# Mutating a nanobody against an HPr family phosphocarrier protein

The target, an HPr family phosphocarrier protein from a Lachnospiraceae bacterium: MTDIPVLLNDKDQIEKFVQINSSLECQVDVSDGRISINGKSIIGLLSLSLFDPLHVSLIGENINVSKVVSAYKKYNLIA

The starting nanobody, numbered sequentially along its chain: QVQLVESGGGLVQPGGSLRLSCAASGFTFYILIMGWYRQAPGKQRELVARFASHGRTQYADSVKGRFTISGDNAKNTVYLQMNSLKPEDTAVYYCNALVFIRSSDSGIEDYWGQGTQVTVSS

Co-folded model of the target and the binder:
């Protein structure tokens, strides 16, 4: 099970995060420790506790986790 | 469209207090992040305080313990209580809001107020 720590502090980071997640074939779960939401949904992010580290889980088979982490790093999303 | 209206700025002596308000208005929107930035002459705009609707607050180190951000979700309003004011707090204070608007392309939009002057001087 993957657990990628992410911080979202501004509009660009939020937009890029959802954009990257939406490009993935796998399921993307995002948790703030209270709740878990669909990481491909901008509306789901309305429920998260921003400014705390978020926990991203990639769920599925044959997932290139390092490629996803690299995409997150490019936009300074890694916590 | 969303409009942000600041109020509460002014001239105050060192050690004094001010309370800034920022009201967001417009058609159907949800606030993700709202807060305050400031810009002194010749300096870059810097974060003062912000909060997320379901999350923590953030404060610049220079204002921790002196400034308190709070919100009134029923009025879409954020307040900045500024205590123990110092001359170095002199700046234009800008309200900022990141909101969700269903009809926009990305769904999220960034808005800024016009600014309110705070001057701390003898």
């Amino acid at each position: 099970m993957t657990d990628i720590p992410v911080l979202l502090n501004d509009k660009d980071q939020i937009e890029k995060f959802v954009q990257i997640n939406s490009s993935l074939e796998c399921q993307v779960d995002v948790s703030d420790g209270r709740i878990s939401i669909n990481g491909k949904s901008i509306i789901g992010l309305l429920s998260l506790s921003l400014f705390d580290p978020l926990h991203v889980s990639l769920i599925g088979e044959n997932i290139n986790v390092s490629k996803v982490v690299s995409a997150y790093k490019k936009y300074n999303l890694i916590a | 469209q969303v409009q942000l209206v600041e109020s509460g700025g002014g001239l105050v002596q060192p050690g004094g207090s001010l309370r800034l308000s920022c009201a967001a208005s417009g058609f159907t929107f949800y606030i993700l992040i709202m807060g305050w930035y400031r810009q002194a002459p010749g300096k870059q705009r810097e974060l003062v305080a912000r909060f997320a609707s379901h999350g923590r607050t953030q404060y610049a180190d220079s204002v921790k313990g002196r400034f308190t951000i709070s919100g009134d979700n029923a009025k879409n309003t954020v307040y900045l209580q500024m205590n123990s004011l110092k001359p170095e707090d002199t700046a234009v204070y800008y309200c900022n809001a990141l909101v969700f608007i269903r009809s926009s392309d990305s769904g999220i939009e960034d808005y800024w107020g016009q600014g309110t002057q705070v001057t701390v001087s003898s």

All structures and outcomes here are computed predictions, untested by experiment.

## L32Y + F100L

With L32Y + F100L in place, the binder is predicted to fall far behind the baseline, initially the starting nanobody. Originally, Leu32 in CDR1 rests against target Leu46, and Phe100 in CDR3 against target Ile43 and Leu46. The mutant has no reliable pose; resizing both side chains may spoil their fit on this hydrophobic helix.

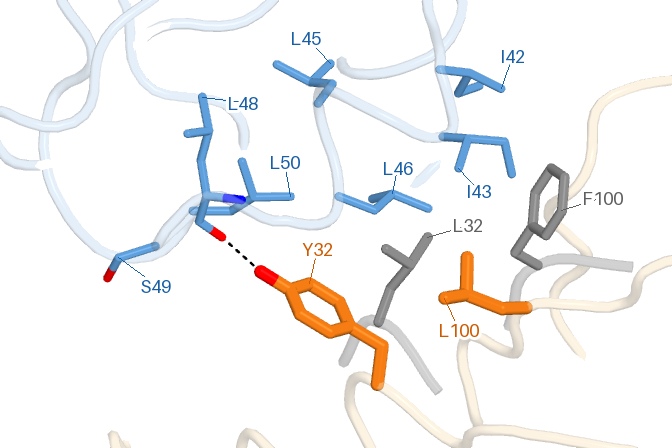
L32Y + F100L near target Ile43 and Leu46, with old side chains gray, new ones orange and target residues blue. These views use one predicted model apiece and draw its polar contacts as dashes; some don't hold up in repeat predictions, and the text doesn't count them.

## S53N + F100Y

For the S53N + F100Y mutant, predicted binding is about the same, so the baseline stands. Binder position 53 makes no lasting contact either way. Tyr100 keeps target Leu46 but loses Ile43, suggesting some tolerance for another aromatic ring.

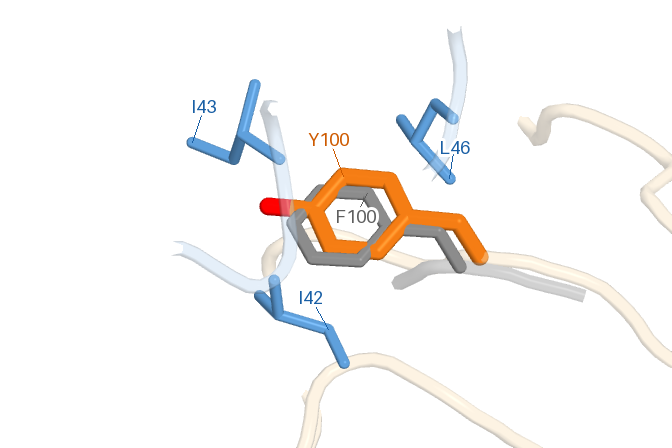
F100Y beside target Ile42, Ile43 and Leu46.

## G55L + S106N

Modeling suggests that G55L + S106N costs the binder much of its affinity. Gly55 in CDR2 grazes target Ser49 and Leu50, while Ser106 in CDR3 hydrogen-bonds to target Glu15. No trustworthy pose emerges afterward. Leucine may restrict a loop that needs glycine's flexibility, or asparagine may fit poorly against the glutamate.

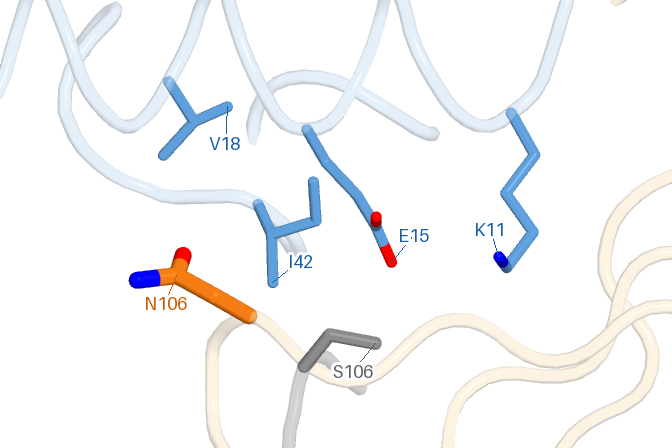
S106N near target Lys11 and Glu15.

## H54G + I108L

The H54G + I108L mutant is predicted to bind much like the baseline, and is not kept. Glycine gives up the contacts of binder His54 with target Leu46, Ser47 and Ser49. In CDR3, Leu108 packs like isoleucine against target Lys11, Ile14 and Ile42, and adds a backbone hydrogen bond to Lys11. Either the histidine is dispensable or the changes offset each other.

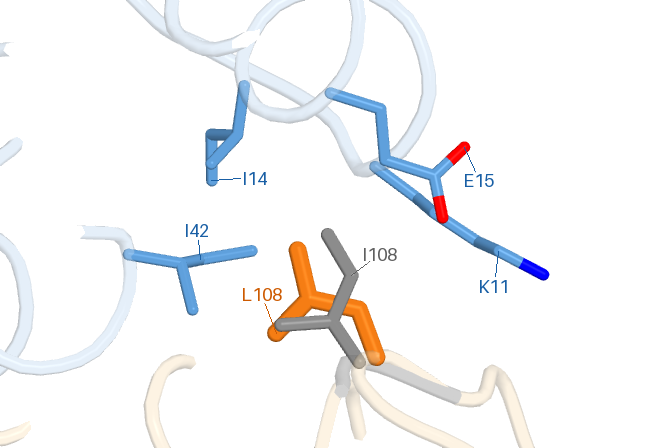
I108L among target Lys11, Ile14, Glu15 and Ile42.

## R50W + H54Y

If you make R50W + H54Y, predicted binding drops sharply. In the baseline's CDR2, Arg50 hydrogen-bonds to the backbone of target Asn9 and lies against target Phe51, while His54 bonds to the backbone of target Leu46. The mutant cannot be placed reliably, perhaps because bulkier rings cannot reproduce this polar geometry.

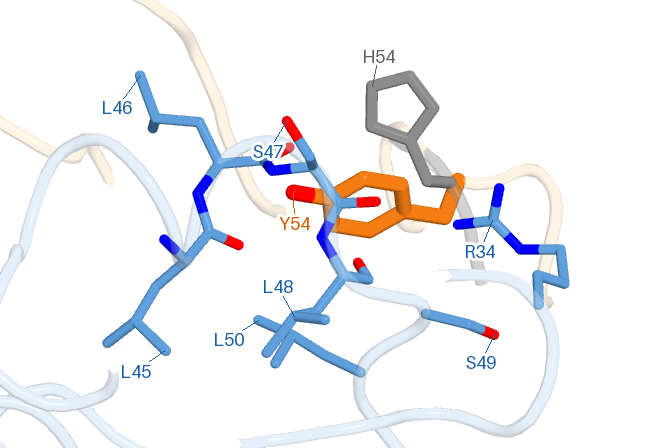
H54Y, overlaid on the baseline pose, near target Leu46, Ser47 and Ser49.

## A52S + I108L

With A52S + I108L in place, the binder is predicted to outbind the baseline, and this mutant takes over that role. Binder Ala52 touches target Leu50 and Phe51; serine keeps only Phe51. Leu108 retains isoleucine's packing partners. Nearby, binder His54 trades its bond to target Ser49 for bonds to the backbone of Ser47 and Leu48. Serine may subtly reposition CDR2, though its effect is not isolated.

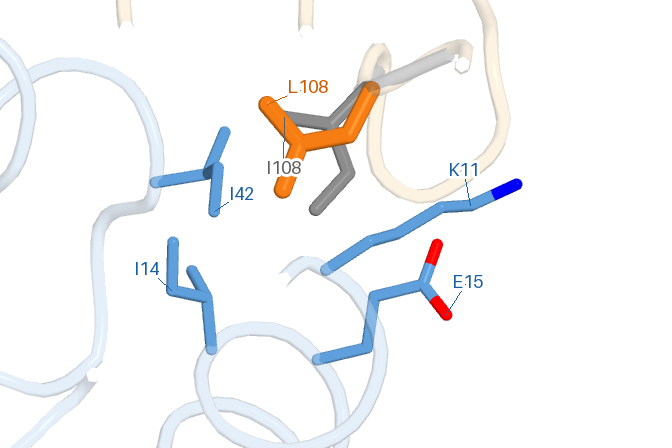
I108L facing target Lys11, Ile14 and Ile42.

## F29W + R56K + T57D

For the F29W + R56K + T57D mutant, the interface is predicted to be weaker. Binder Arg56 packs against target Phe51 and forms a salt bridge with target Asp52, whereas lysine only brushes them. Asp57 loses threonine's faint contact with target Phe51, and binder position 29 stays uninvolved. Positive charge alone seems insufficient at position 56.

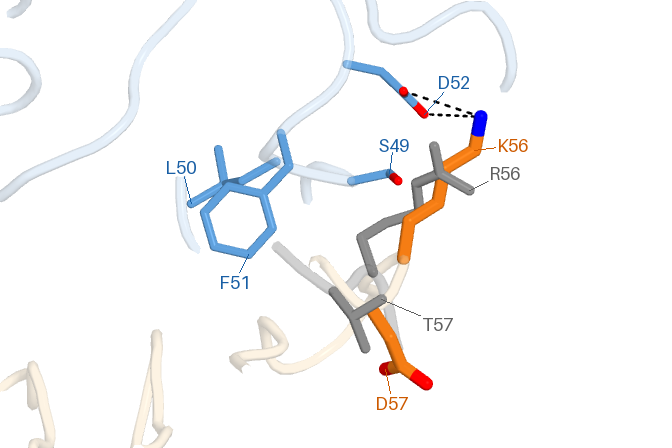
R56K + T57D beside target Phe51 and Asp52.

## Y30L + L32F + F51Y

Modeling suggests that the binder loses affinity upon Y30L + L32F + F51Y. In this baseline, binder Tyr30 and Leu32 both touch target Leu46, with the tyrosine also bonding to its backbone. Neither replacement holds on, and binder Tyr51 loses a marginal contact with target Phe51. CDR1's weakened hold on Leu46 is a plausible cause.

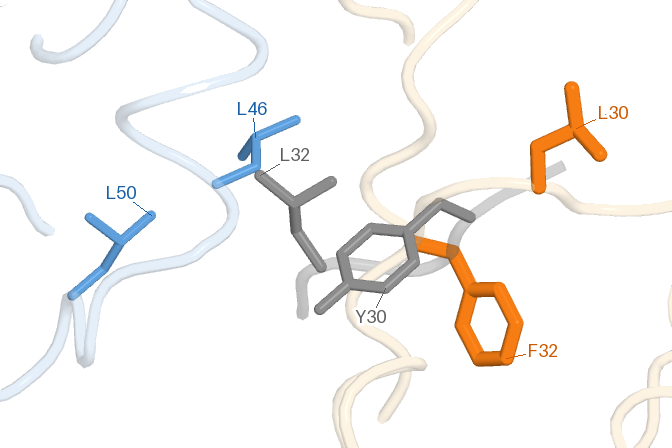
Y30L + L32F near target Leu46 and Leu50.

## L32I + R56Q + L108I

The L32I + R56Q + L108I mutant is a stronger predicted binder and becomes the baseline. Binder Ile32 keeps the contact with target Leu46, although Tyr30 lets go of it. Gln56 replaces the salt bridge with a hydrogen bond to target Asp52, bonds to the backbone of target Leu50 and Phe51, and packs against Ser49. A neutral amide can both donate and accept hydrogen bonds, which may suit this loop.

The restored binder Ile108 reaches target Glu15 and Leu46 as well as Lys11, Ile14 and Ile42, and binder Glu109 regains a salt bridge with Lys11. No single mutation can take the credit.

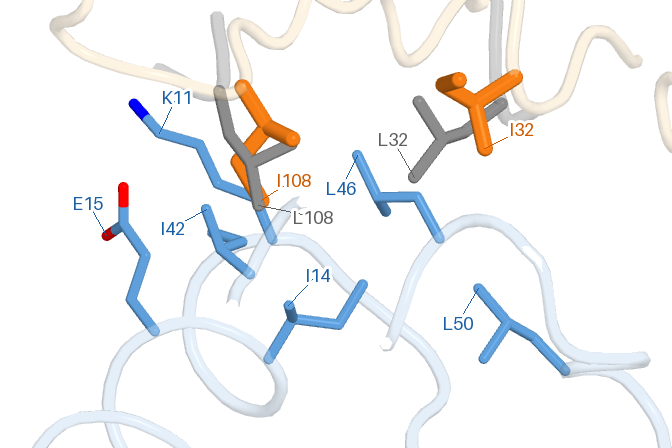
L32I + L108I with target Lys11, Ile14, Glu15, Ile42 and Leu46.

## R50Y + I108Y

If you make R50Y + I108Y, expected binding falls steeply. No dependable pose remains. Binder Arg50 bonds to both the backbone and side chain of target Asn9 in the baseline, a reach tyrosine may lack. A rigid ring may also be too large for the space Ile108 fills between the target's helices.

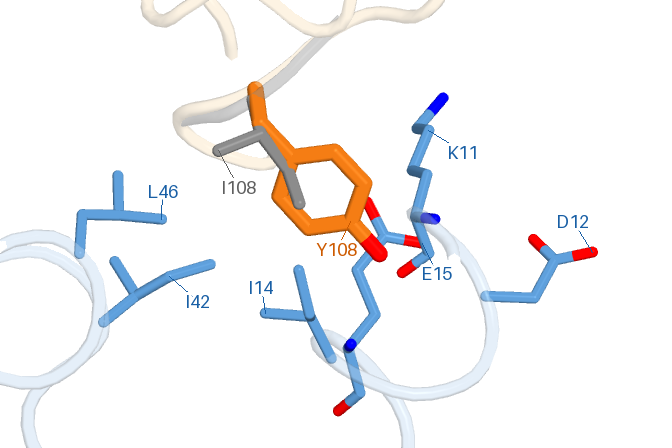
I108Y, overlaid on the baseline pose, among target Lys11, Ile14, Glu15, Ile42 and Leu46.

## I33D + I108L + E109L

With I33D + I108L + E109L in place, the binder is predicted to underperform the baseline by a wide margin. Binder Asp33 still touches target Phe51, but puts a charge against a hydrophobic ring. Leu108 loses target Glu15 and Leu46, and Leu109 cannot form the salt bridge with target Lys11. Since an earlier baseline carried Leu108, the other mutations are likelier causes.

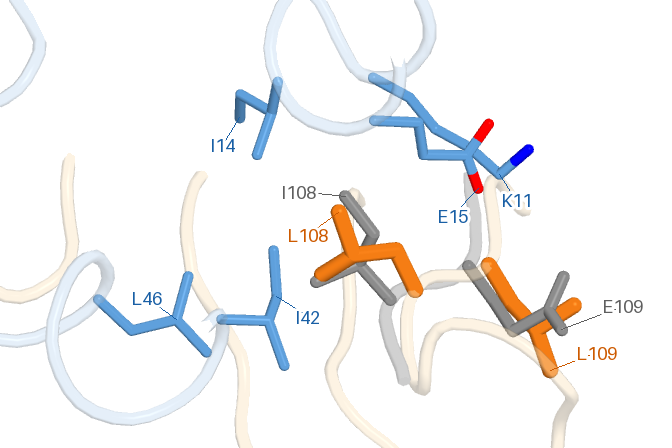
I108L + E109L near target Lys11, Ile14 and Ile42.

## I32T + R50K + S52F

For the I32T + R50K + S52F mutant, predicted binding is far poorer, and the pose is uncertain. Threonine offers target Leu46 less hydrophobic surface than isoleucine, and lysine lacks the branched hydrogen-bonding head that arginine presents to target Asn9. Phenylalanine may also crowd target Phe51, which the small binder Ser52 already touches.

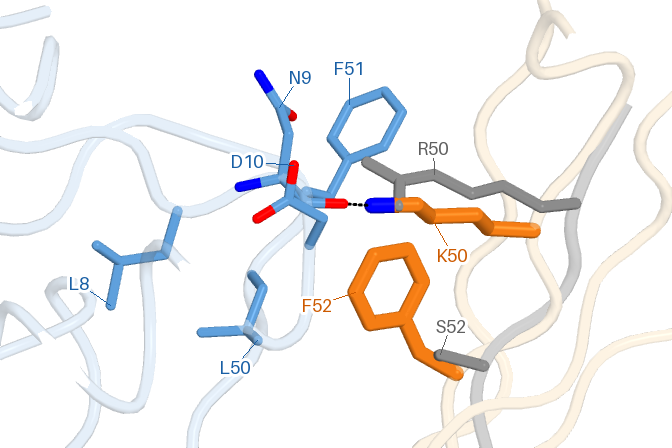
R50K + S52F near target Asn9, Leu50 and Phe51.

## I33T + F51L + Q56L

Modeling suggests a large loss of affinity upon I33T + F51L + Q56L. The complex cannot be modeled with confidence. Leucine cannot make the side-chain hydrogen bonds of binder Gln56 to the target loop, and threonine is a less hydrophobic partner than Ile33 for target Phe51. The binder's own Phe51 has little contact to lose.

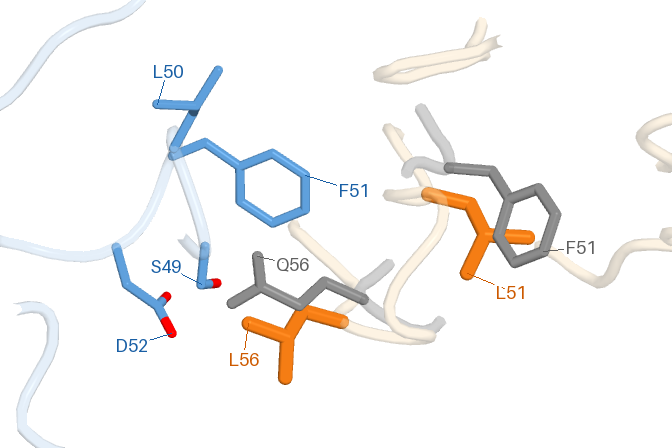
F51L + Q56L beside target Leu50, Phe51 and Asp52.

## I33V + R50Y + E109D

The I33V + R50Y + E109D mutant is a far weaker predicted binder, and its pose shifts. Binder Tyr50 keeps target Phe51 but exchanges Asn9 for Asp10 and the backbone of Lys11. Val33 adds contact with target Ile14, while the shorter Asp109 loses the salt bridge. Binder Gln56 also loses target Asp52, and Phe100 loses target Leu46. The new contacts apparently cannot make up for the old arrangement.

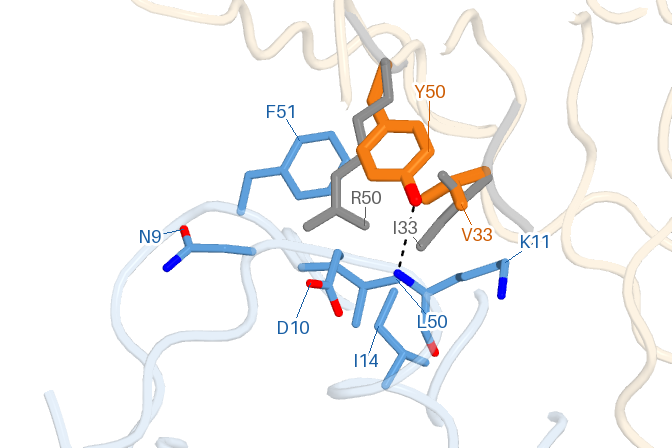
I33V + R50Y, with the old binder overlaid on the new pose, near target Asn9, Asp10, Lys11, Ile14 and Phe51.

## S52A + I108T

If you make S52A + I108T, predicted binding declines severely. Binder Ala52 touches target Phe51 just as serine does. Thr108 gains a hydrogen bond to target Glu15, but of isoleucine's broad packing it keeps only target Ile42. The hydrogen bond seems a poor trade for that hydrophobic fit, though reverting position 52 may contribute.

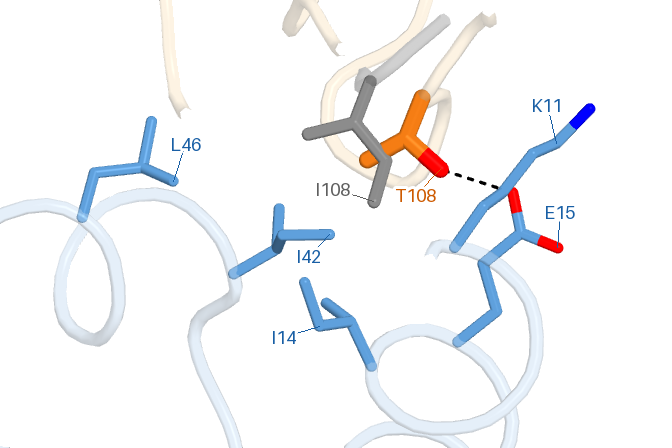
I108T among target Lys11, Ile14, Glu15, Ile42 and Leu46.

## I32S + Q56L + Q58S

With I32S + Q56L + Q58S in place, the binder is expected to trail the baseline badly. No convincing pose is found. The serines shorten binder side chains that rest on target Leu46 and Phe51, respectively, and Leu56 again removes the amide that bonds to the target loop. These losses may compound.

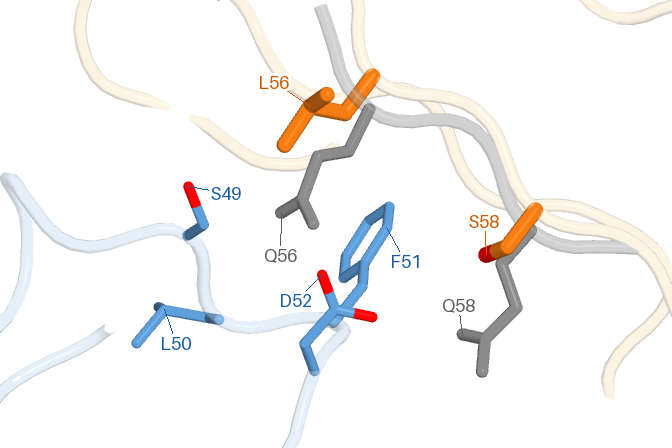
Q56L + Q58S, overlaid on the baseline pose, near target Phe51 and Asp52.

## Y30R + F51L

For the Y30R + F51L mutant, predicted binding improves, and both mutations are kept. The contacts do not explain why: binder position 30 has no stable partner before or after, and position 51 still only skims target Phe51. Binder Glu109 even loses its salt bridge with target Lys11. The result does suggest that F51L was not the main problem alongside I33T + Q56L.

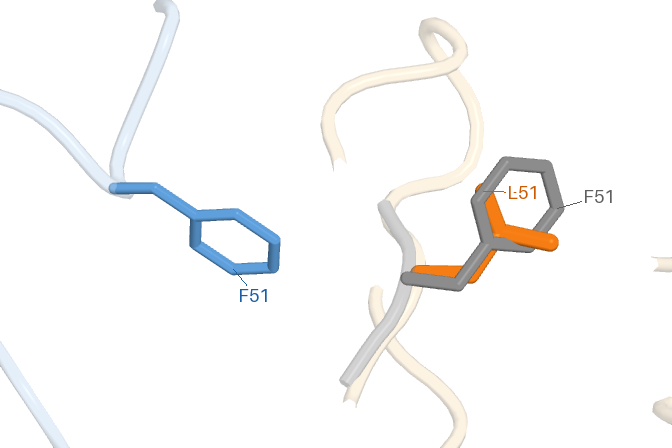
F51L in the binder beside the target's Phe51.

## What this target wants from a binder

The best design carries Y30R + L32I + F51L + A52S + R56Q. It has a confidently modeled interface and is predicted to bind far better than the starting nanobody.

Its sequence: QVQLVESGGGLVQPGGSLRLSCAASGFTFRIIIMGWYRQAPGKQRELVARLSSHGQTQYADSVKGRFTISGDNAKNTVYLQMNSLKPEDTAVYYCNALVFIRSSDSGIEDYWGQGTQVTVSS

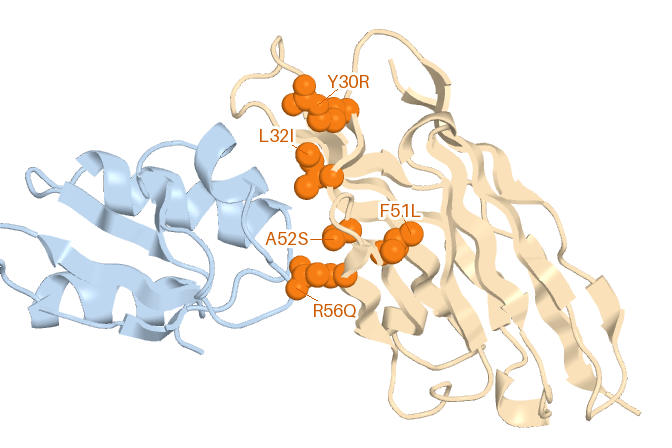
The final complex, with the target pale blue, the binder pale orange and side chains that differ from the start as orange spheres.

On the target's helices, the predictions favor hydrophobic side chains of well-matched size. Binder position 108 suits isoleucine, or possibly leucine, against target Lys11, Ile14 and Ile42. Target Leu46 is covered by an aliphatic residue at binder position 32 and an aromatic one at 100. At the edge, binder Ser106 hydrogen-bonds to target Glu15.

On the target's loops, the predictions favor packing around Phe51 combined with specific hydrogen bonds. Binder Ile33, a small residue at 52 and Gln58 surround the ring. Arg50 links it to target Asn9, and Gln56 bonds to target Asp52 and the nearby backbone. The binder's His54 contacts and Glu109 salt bridge appear less essential.

The predictions disfavor replacing binder Arg50, putting leucine or lysine at 56, using rings or small polar residues at 32 or 108, and placing polar residues at 33. Because every mutant combines mutations, each of these preferences remains an inference.